# Refining a minibinder against Enterocin A Immunity

The target is Enterocin A Immunity from *Leuconostoc fallax*. The binding site spans helices and loops, mixing exposed nonpolar side chains with polar and positively charged ones.

Target sequence: MNKKDTALFSAIDIAYNDPDVKDNADLARILLNSAKALENGVNRQTIKTKLNNAIVGYSLTHNMKLPAAIVKLHQIISPSAEFSRGIPAIGQWLSR

The binder is a three-helix protein of 87 residues.

Starting sequence: MEELQRLARTAIAAAENLVEGPEEEEAVEGFLAALEDFIDEAERREPEMTESQIVAVEAIIQYLESAFELALYVRELREEEEEEENN

Structure prediction before any mutation:
Amino acid sequence: MNKKDTALFSAIDIAYNDPDVKDNADLARILLNSAKALENGVNRQTIKTKLNNAIVGYSLTHNMKLPAAIVKLHQIISPSAEFSRGIPAIGQWLSR
Amino acid sequence: MEELQRLARTAIAAAENLVEGPEEEEAVEGFLAALEDFIDEAERREPEMTESQIVAVEAIIQYLESAFELALYVRELREEEEEEENN
């Protein structure tokens, strides 16, 4: 695996072993499948999208709180600025 | 945090409506208003939020961006199909 894939795989592995994550079967399953997909050469961006969707679902069912390992995982999949980023697609829509 | 979750759910529902439902200007404006409400509340609460809560907000914003981009893409595909049928 290249450097980016190794960093993502490591973050997934750490998150999978987090006790709070293991208590959530759906999140644990997505993490395990994502690690396997990464090893099998599945597109990294597809994996990141699935992981972000899982994090959103967890957030909404856990009072907007994330396990520490999930916080670090999100930083790997989306290293962008927090609230100030904006949504580029909105700018595209407005220019039409 | 209950208000922030409510605003997030409202914005998510509006985004999903854009993808699955009508691509009308009113639906777009409804999504943008819900998104603005969510972001404004998140910014207001940021000084009291933990790192994990800030990341949760970021994940929700990423989801909303992806959903809006998908809605625009689906609209473009439907317009292309209509043009091909009307040749």

At the start, binder helix 1 lies by target Leu60 and Met64, helix 2 faces target Phe83 through Trp93, and helix 3 runs across the site. Each trial swaps binder residues in the parent sequence, meaning the best design so far, and swaps carry forward only where stated. All structures and outcomes here are computed predictions, untested by experiment.

## Arginine in place of Glu65, tyrosine in place of Leu72

On helix 3, Glu65 rests against target Ile87 and Leu72 against target Trp93. What do a reversed charge and an added ring do?

Predicted binding is essentially unchanged. The binder shifts, and Tyr72 finds no lasting partner. Arg65 reaches target Trp93 but nears target Arg96, where repulsion may offset the new packing.

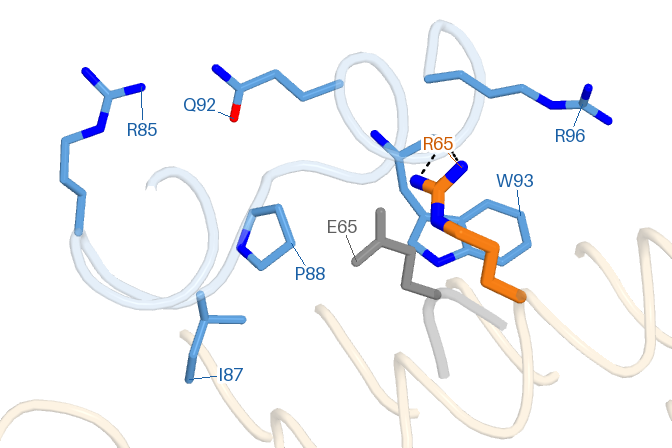
Arginine in place of Glu65 near target Ile87, Trp93 and Arg96, with the old side chain gray, the new orange and the target's residues blue. In every panel, a dashed line is a polar contact in that particular model; the text counts only contacts that most of the models share.

## Glutamine in place of Arg9, alanine in place of Glu58

Arg9 on helix 1 hydrogen-bonds to the backbone of target Leu60, while Glu58 on helix 3 grazes target His74 and Ser80 through Glu82. Will shorter side chains matter?

The variant scores about level with the parent sequence. Gln9 leans on target Leu60 and Ala58 on target Phe83, but other contacts with that ring disappear, suggesting an even trade.

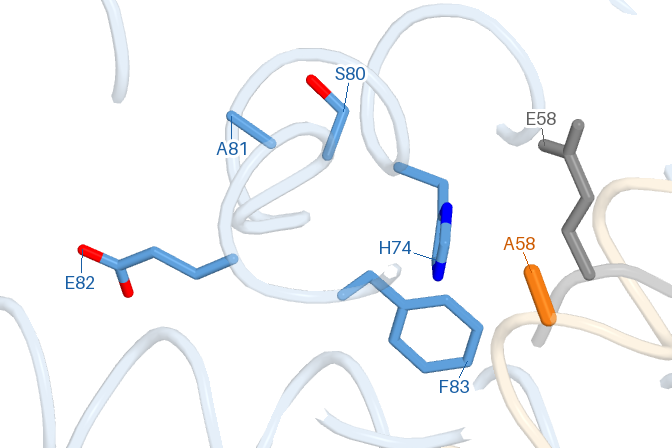
Alanine in place of Glu58, with target His74 and Phe83.

## Isoleucine in place of Leu4, valine in place of Ala56

Leu4 on helix 1 and Ala56 on helix 3 both touch target Met64, and Ala56 also meets target Leu66. Does reshaping this nonpolar cluster help?

The predicted effect is neutral. Val56 additionally reaches target Ser59, while Ile4 and nearby binder residues pack less closely, perhaps cancelling the gain.

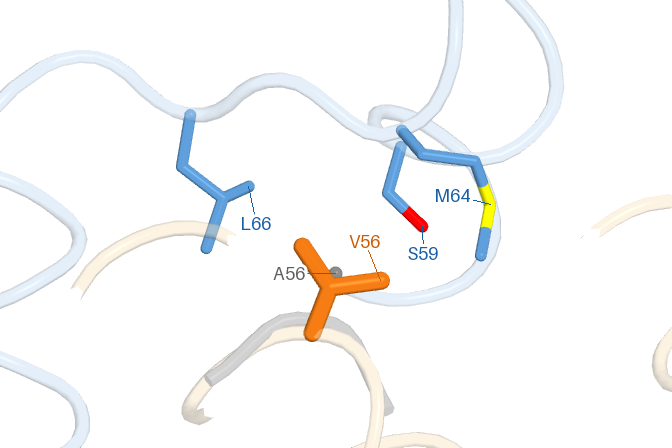
Valine in place of Ala56, with target Ser59, Met64 and Leu66.

## Asparagine in place of Glu58, valine in place of Leu72

Glu58 only skims the target loop around Ala81, and Leu72 lies on target Trp93. What follows from shortening both?

Predicted binding stays about the same. Val72 keeps its partner, and Asn58 hydrogen-bonds to the backbone of target Ala81 and touches target Phe83. The contacts do not explain the lack of gain.

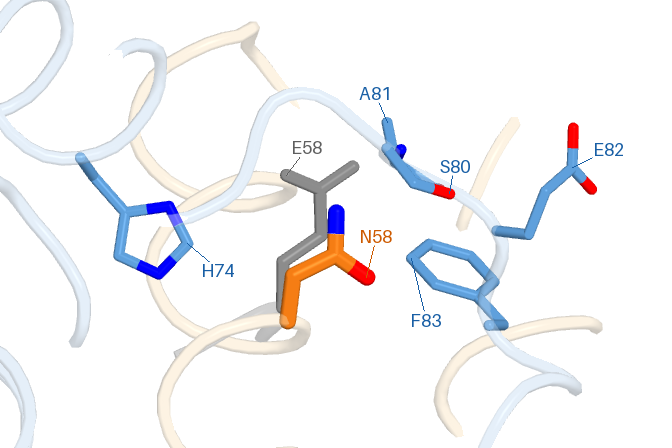
Asparagine in place of Glu58, with target Ala81 and Phe83.

## Histidine in place of Phe68, lysine in place of Arg75

Late in helix 3, Phe68 covers target Ala89, Ile90 and Trp93, and Arg75 sits near the like-charged target Arg96. How do a polar ring and a different positive group fare?

The score hardly moves. His68 only brushes target Trp93, and Lys75 has no stable contact. The binder resettles with its Leu35 against that tryptophan, which may compensate.

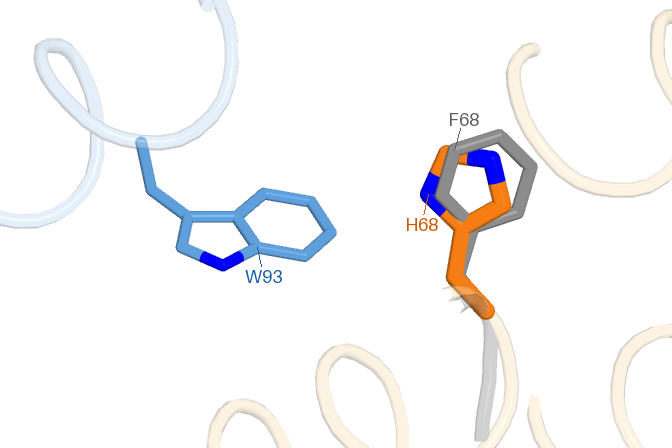
Histidine in place of Phe68 near target Trp93, with the old binder overlaid on the new pose.

## Phenylalanine in place of Leu32, lysine in place of Glu46

On helix 2, Leu32 meets target Ile90 and Glu46 meets target Phe83. Do extra bulk and an opposite charge make a difference?

Predicted binding is about unchanged. Phe32 now touches target Ile87 and Lys46 target Trp93, which binder Val28 leaves. The new packing seems worth about as much as the old.

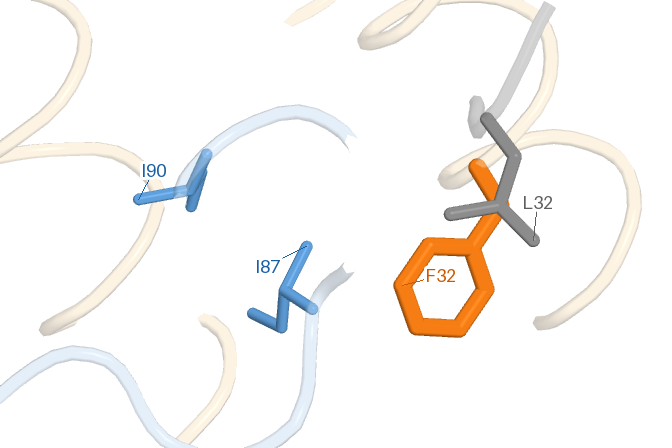
Phenylalanine in place of Leu32, with target Ile87 and Ile90.

## Lysine in place of Glu46, aspartate in place of Ile54, threonine in place of Glu58

Glu46 and helix 3's Ile54 both lean on target Phe83, while Glu58 hardly engages the target. What happens when all three change?

Predicted binding is improved, and this becomes the parent sequence. The binder repositions around target Trp93: Lys46 lies against it, Asp54 grazes it, and Thr58 hydrogen-bonds to it while touching target His74. Binder Ile39 also gains target Ala89 and Ile90. Tryptophan offers both a broad face and a hydrogen-bond donor, and using both may explain the benefit, though no swap is isolated.

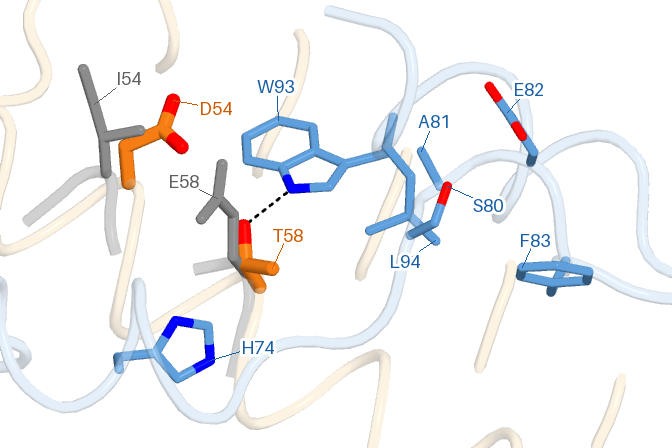
Threonine in place of Glu58 and aspartate in place of Ile54, with target His74, Phe83 and Trp93.

## Alanine in place of Leu4, phenylalanine in place of Ala59

Leu4 now just brushes target Met64. Midway along helix 3, the backbone of Ala59 hydrogen-bonds to target Asn52. Does shrinking one and enlarging the other pay?

The variant scores far below the parent sequence. Ala4 loses contact, and Phe59 presses on target Ile55, Leu66 and His74 without the hydrogen bond. The ring may keep the helix from seating closely.

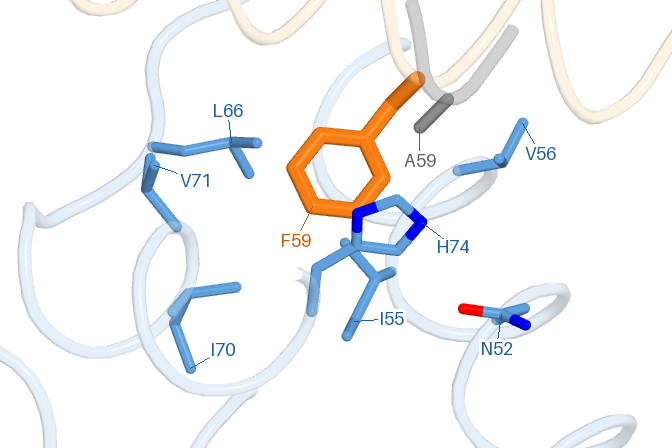
Phenylalanine in place of Ala59, with target Asn52, Ile55, Leu66 and His74.

## Arginine in place of Glu43, phenylalanine in place of Gln53, arginine in place of Ala59

Glu43 on helix 2 touches target Trp93, Gln53 on helix 3 touches target Met64, and Ala59 bonds to target Asn52. How do three larger side chains fare?

Predicted binding is greatly reduced, and no reliable placement emerges from which to read contacts. Crowding at binder position 59 is plausible, although the other swaps may contribute.

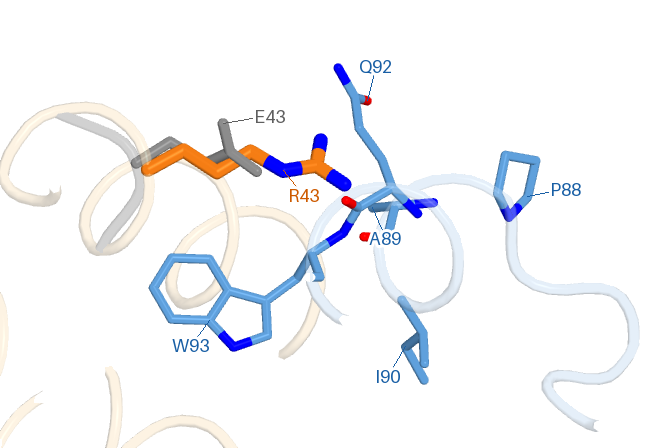
Arginine in place of Glu43, overlaid on the earlier pose, with target Gln92 and Trp93.

## Arginine in place of Gln5, aspartate in place of Glu69

Gln5 on helix 1 bonds to the backbone of target Leu60 and touches target Met64, while Glu69 on helix 3 skims target Arg85. Does altering their reach count?

The predicted effect is negligible. Arg5 keeps both interactions and adds packing with target Leu60 and Asn63, while Asp69 falls out of contact. Either donor apparently serves at binder position 5.

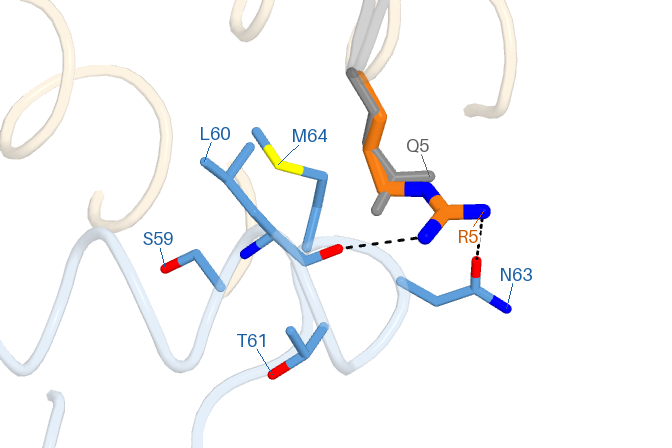
Arginine in place of Gln5, with target Leu60, Asn63 and Met64.

## Histidine in place of Met1, serine in place of Tyr63

The binder's first residue rests on target Met64, and Tyr63 on helix 3 lightly touches target Asn52, Asn53 and Val56. What do more polar replacements bring?

The pair is predicted to impair binding. Ser63 hydrogen-bonds to target Asn53, but His1 merely grazes target Asn63. A new polar bond, which competes with water, may not repay the lost methionine packing.

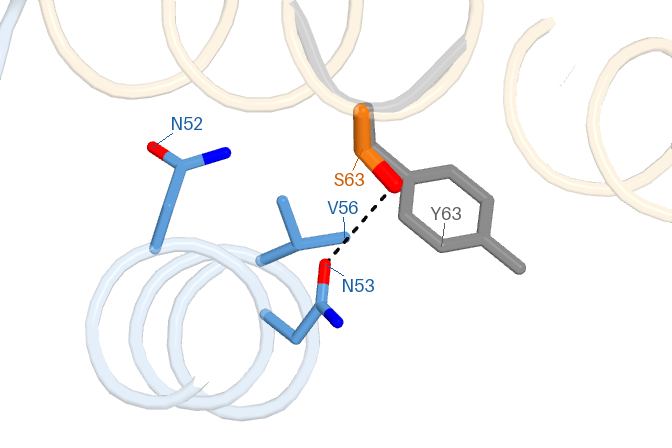
Serine in place of Tyr63, with target Asn52, Asn53 and Val56.

## Arginine in place of Glu43, glutamate in place of Gln53

Glu43 lies against target Trp93 and Gln53 against target Met64. What if the first turns positive and the second negative?

The variant is superior by the score, and both swaps carry forward. Each position keeps its packing, while Arg43 hydrogen-bonds to target Gln92 and Glu53 forms a salt bridge with target Lys65. Binder Asp54 also pairs with target Arg96. Better charge matching probably helps, even with binder Lys46 near that arginine.

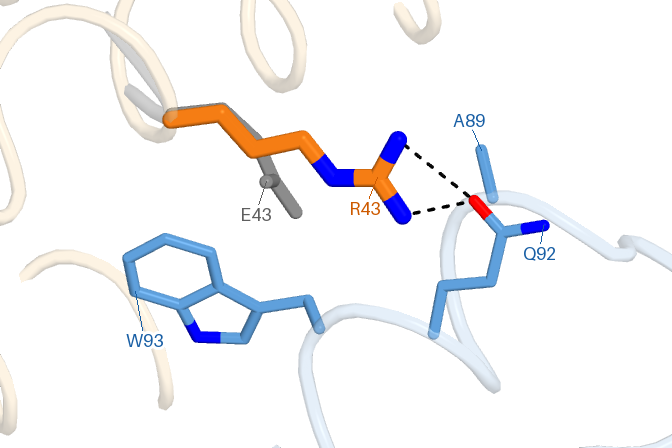
Arginine in place of Glu43, with target Ala89, Gln92 and Trp93.

## Glutamine in place of Arg9, arginine in place of Thr10

Arg9 bonds to the backbone of target Leu60, whereas Thr10 has no regular partner. Does moving the charge one step along helix 1 matter?

Predicted binding is much the same. Gln9 only brushes target Leu60, Arg10 stays unengaged, and binder Glu53 loses its salt bridge. Neither lost interaction appears essential.

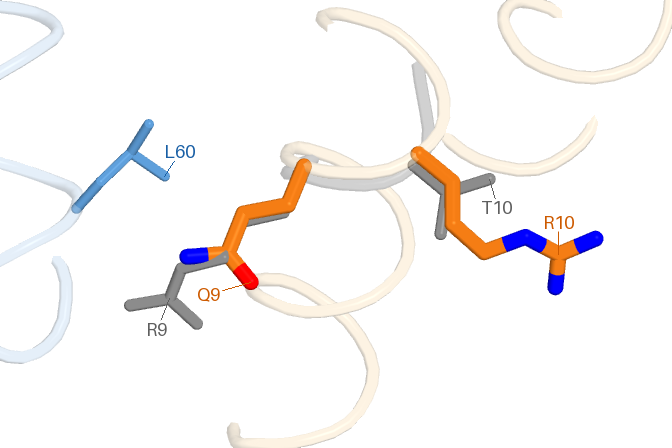
Glutamine in place of Arg9 and arginine in place of Thr10, with target Leu60.

## Leucine in place of Lys46, histidine in place of Ala56

Lys46 lies on target Trp93 near the positive target Arg96, and Ala56 nestles against target Met64 and Leu66. What comes of removing that charge and adding a ring?

The predicted effect is strongly negative, with no dependable pose. Histidine may be too large or polar for a spot that earlier accepted valine, but losing the lysine could also matter.

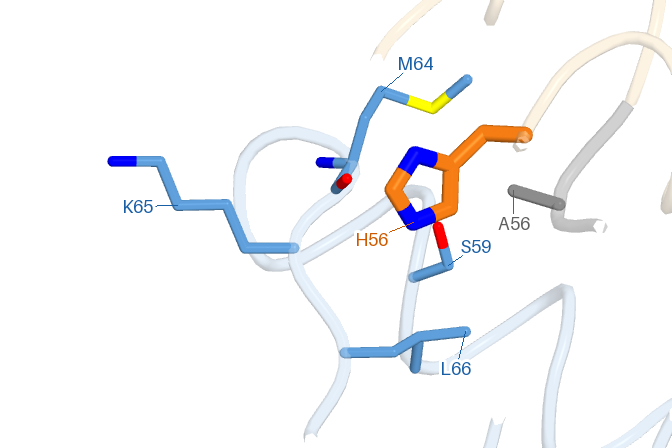
Histidine in place of Ala56, with target Ser59, Met64 and Leu66.

## Lysine in place of Glu16, aspartate in place of Gln62

Glu16 on helix 1 has no lasting target contact, while Gln62 on helix 3 hydrogen-bonds to target His74 and Ser78. How do new charges here play out?

This design scores above the parent sequence and replaces it. Lys16 remains unengaged. Asp62 keeps the bond to target His74 and exchanges target Ser78 for packing against target Pro79, while binder Asp54 settles onto target Trp93. A short carboxylate may suit the histidine better, though neither swap is tested alone.

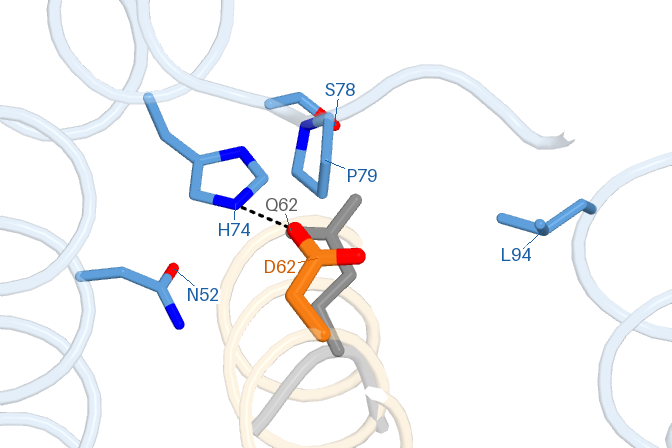
Aspartate in place of Gln62, with target His74, Ser78 and Pro79.

## Isoleucine in place of Val57, tyrosine in place of Phe68

On helix 3, Val57 touches target Trp93 and Phe68 touches target Ile87. Do one added carbon and one hydroxyl register?

Predicted binding is reduced. The binder shifts, Ile57 meets target Phe83 instead, and Tyr68 has no steady partner. Helix 2 loses packing too, suggesting that small additions disturb the shared fit of both helices.

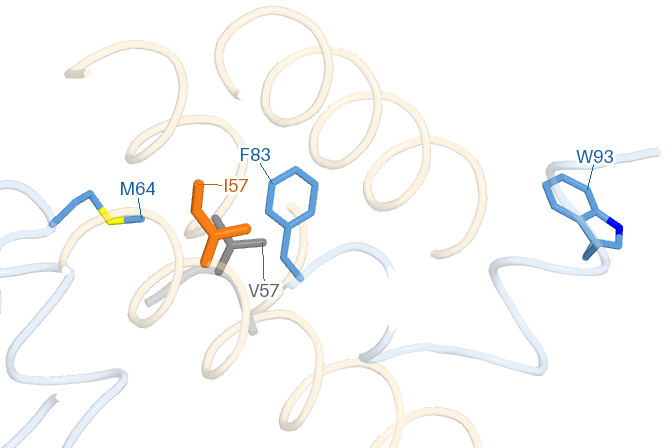
Isoleucine in place of Val57, with target Met64, Phe83 and Trp93.

## Glutamine in place of Arg9, arginine in place of Ala33, tyrosine in place of Leu35

Arg9 bonds to target Leu60. On helix 2, Ala33 is unengaged and Leu35 sits against target Ile87 and Ile90. What does this combination do?

It is inferior by the score. Gln9 rests on target Leu60, Arg33 stays free, and Tyr35 retains both isoleucines, but the pose changes and binder Ile39 and Ala42 lose their former partners. Since Gln9 appeared in two neutral trials, tyrosine's bulk is the likelier cause.

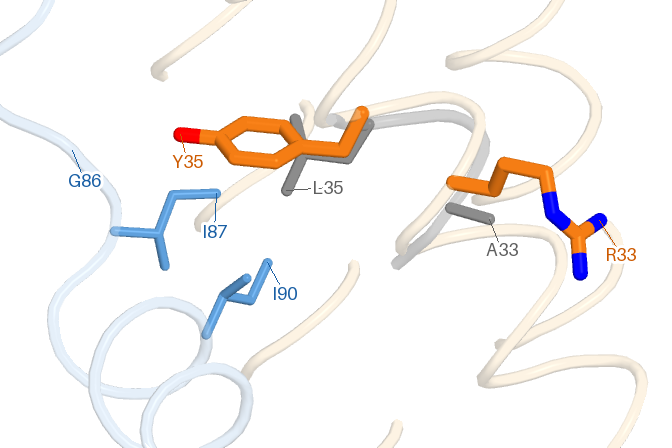
Tyrosine in place of Leu35 and arginine in place of Ala33, with target Ile87 and Ile90.

## Phenylalanine in place of Met1, glutamine in place of Ala59, phenylalanine in place of Glu65

Met1 touches target Met64, Ala59 bonds to target Asn52, and Glu65 now hydrogen-bonds to target Ser84 and touches target Ile90. Will two rings and an amide suit these spots?

The swaps are predicted to impair binding severely, leaving the binder's placement uncertain. Enlarging Ala59 is again a suspect, as is removing Glu65's hydrogen-bonding group.

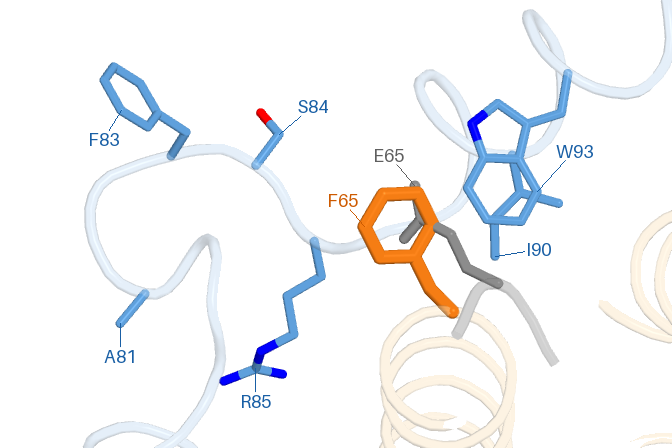
Phenylalanine in place of Glu65, with target Ser84 and Ile90.

## The resulting design

The best design comes from the trial with lysine in place of Glu16 and aspartate in place of Gln62. It also carries Arg43, Lys46, Glu53, Asp54 and Thr58, and scores far above the start, with a confidently predicted interface.

Final sequence: MEELQRLARTAIAAAKNLVEGPEEEEAVEGFLAALEDFIDEARRRKPEMTESEDVAVTAIIDYLESAFELALYVRELREEEEEEENN

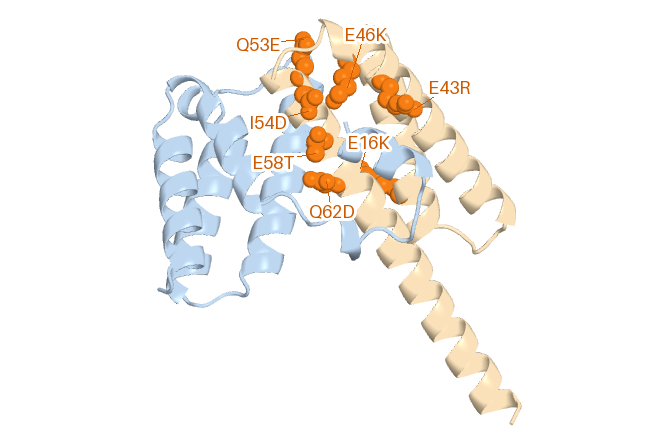
The final complex, with the target pale blue, the binder pale orange and side chains that differ from the start as orange spheres.

## What this target wants from a binder

The predictions favor compact side chains along binder helix 3: alanine at 59, alanine or valine at 56, and valine at 57. Nonpolar packing flanks them, with binder Met1 and Ile60 on target Met64, and binder Leu35, Ile39 and Phe68 on the patch around target Ile87 and Ile90. Target Trp93 is best surrounded, here by binder Ala42, Lys46, Met49, Val57 and Ile61, with a hydrogen bond from binder Thr58.

The favored polar pattern puts acids at binder positions 53, 54, 62 and 65, facing target Lys65, Arg96, His74 and Ser84 respectively, and arginine at 43, facing target Gln92.

Above all, the predictions argue against enlarging binder Ala59, since every variant that does so scores far lower. They also disfavor combinations that put histidine at binder position 1 or 56, or tyrosine at 35 or 68. Because swaps always come in groups, each single-position preference remains an inference.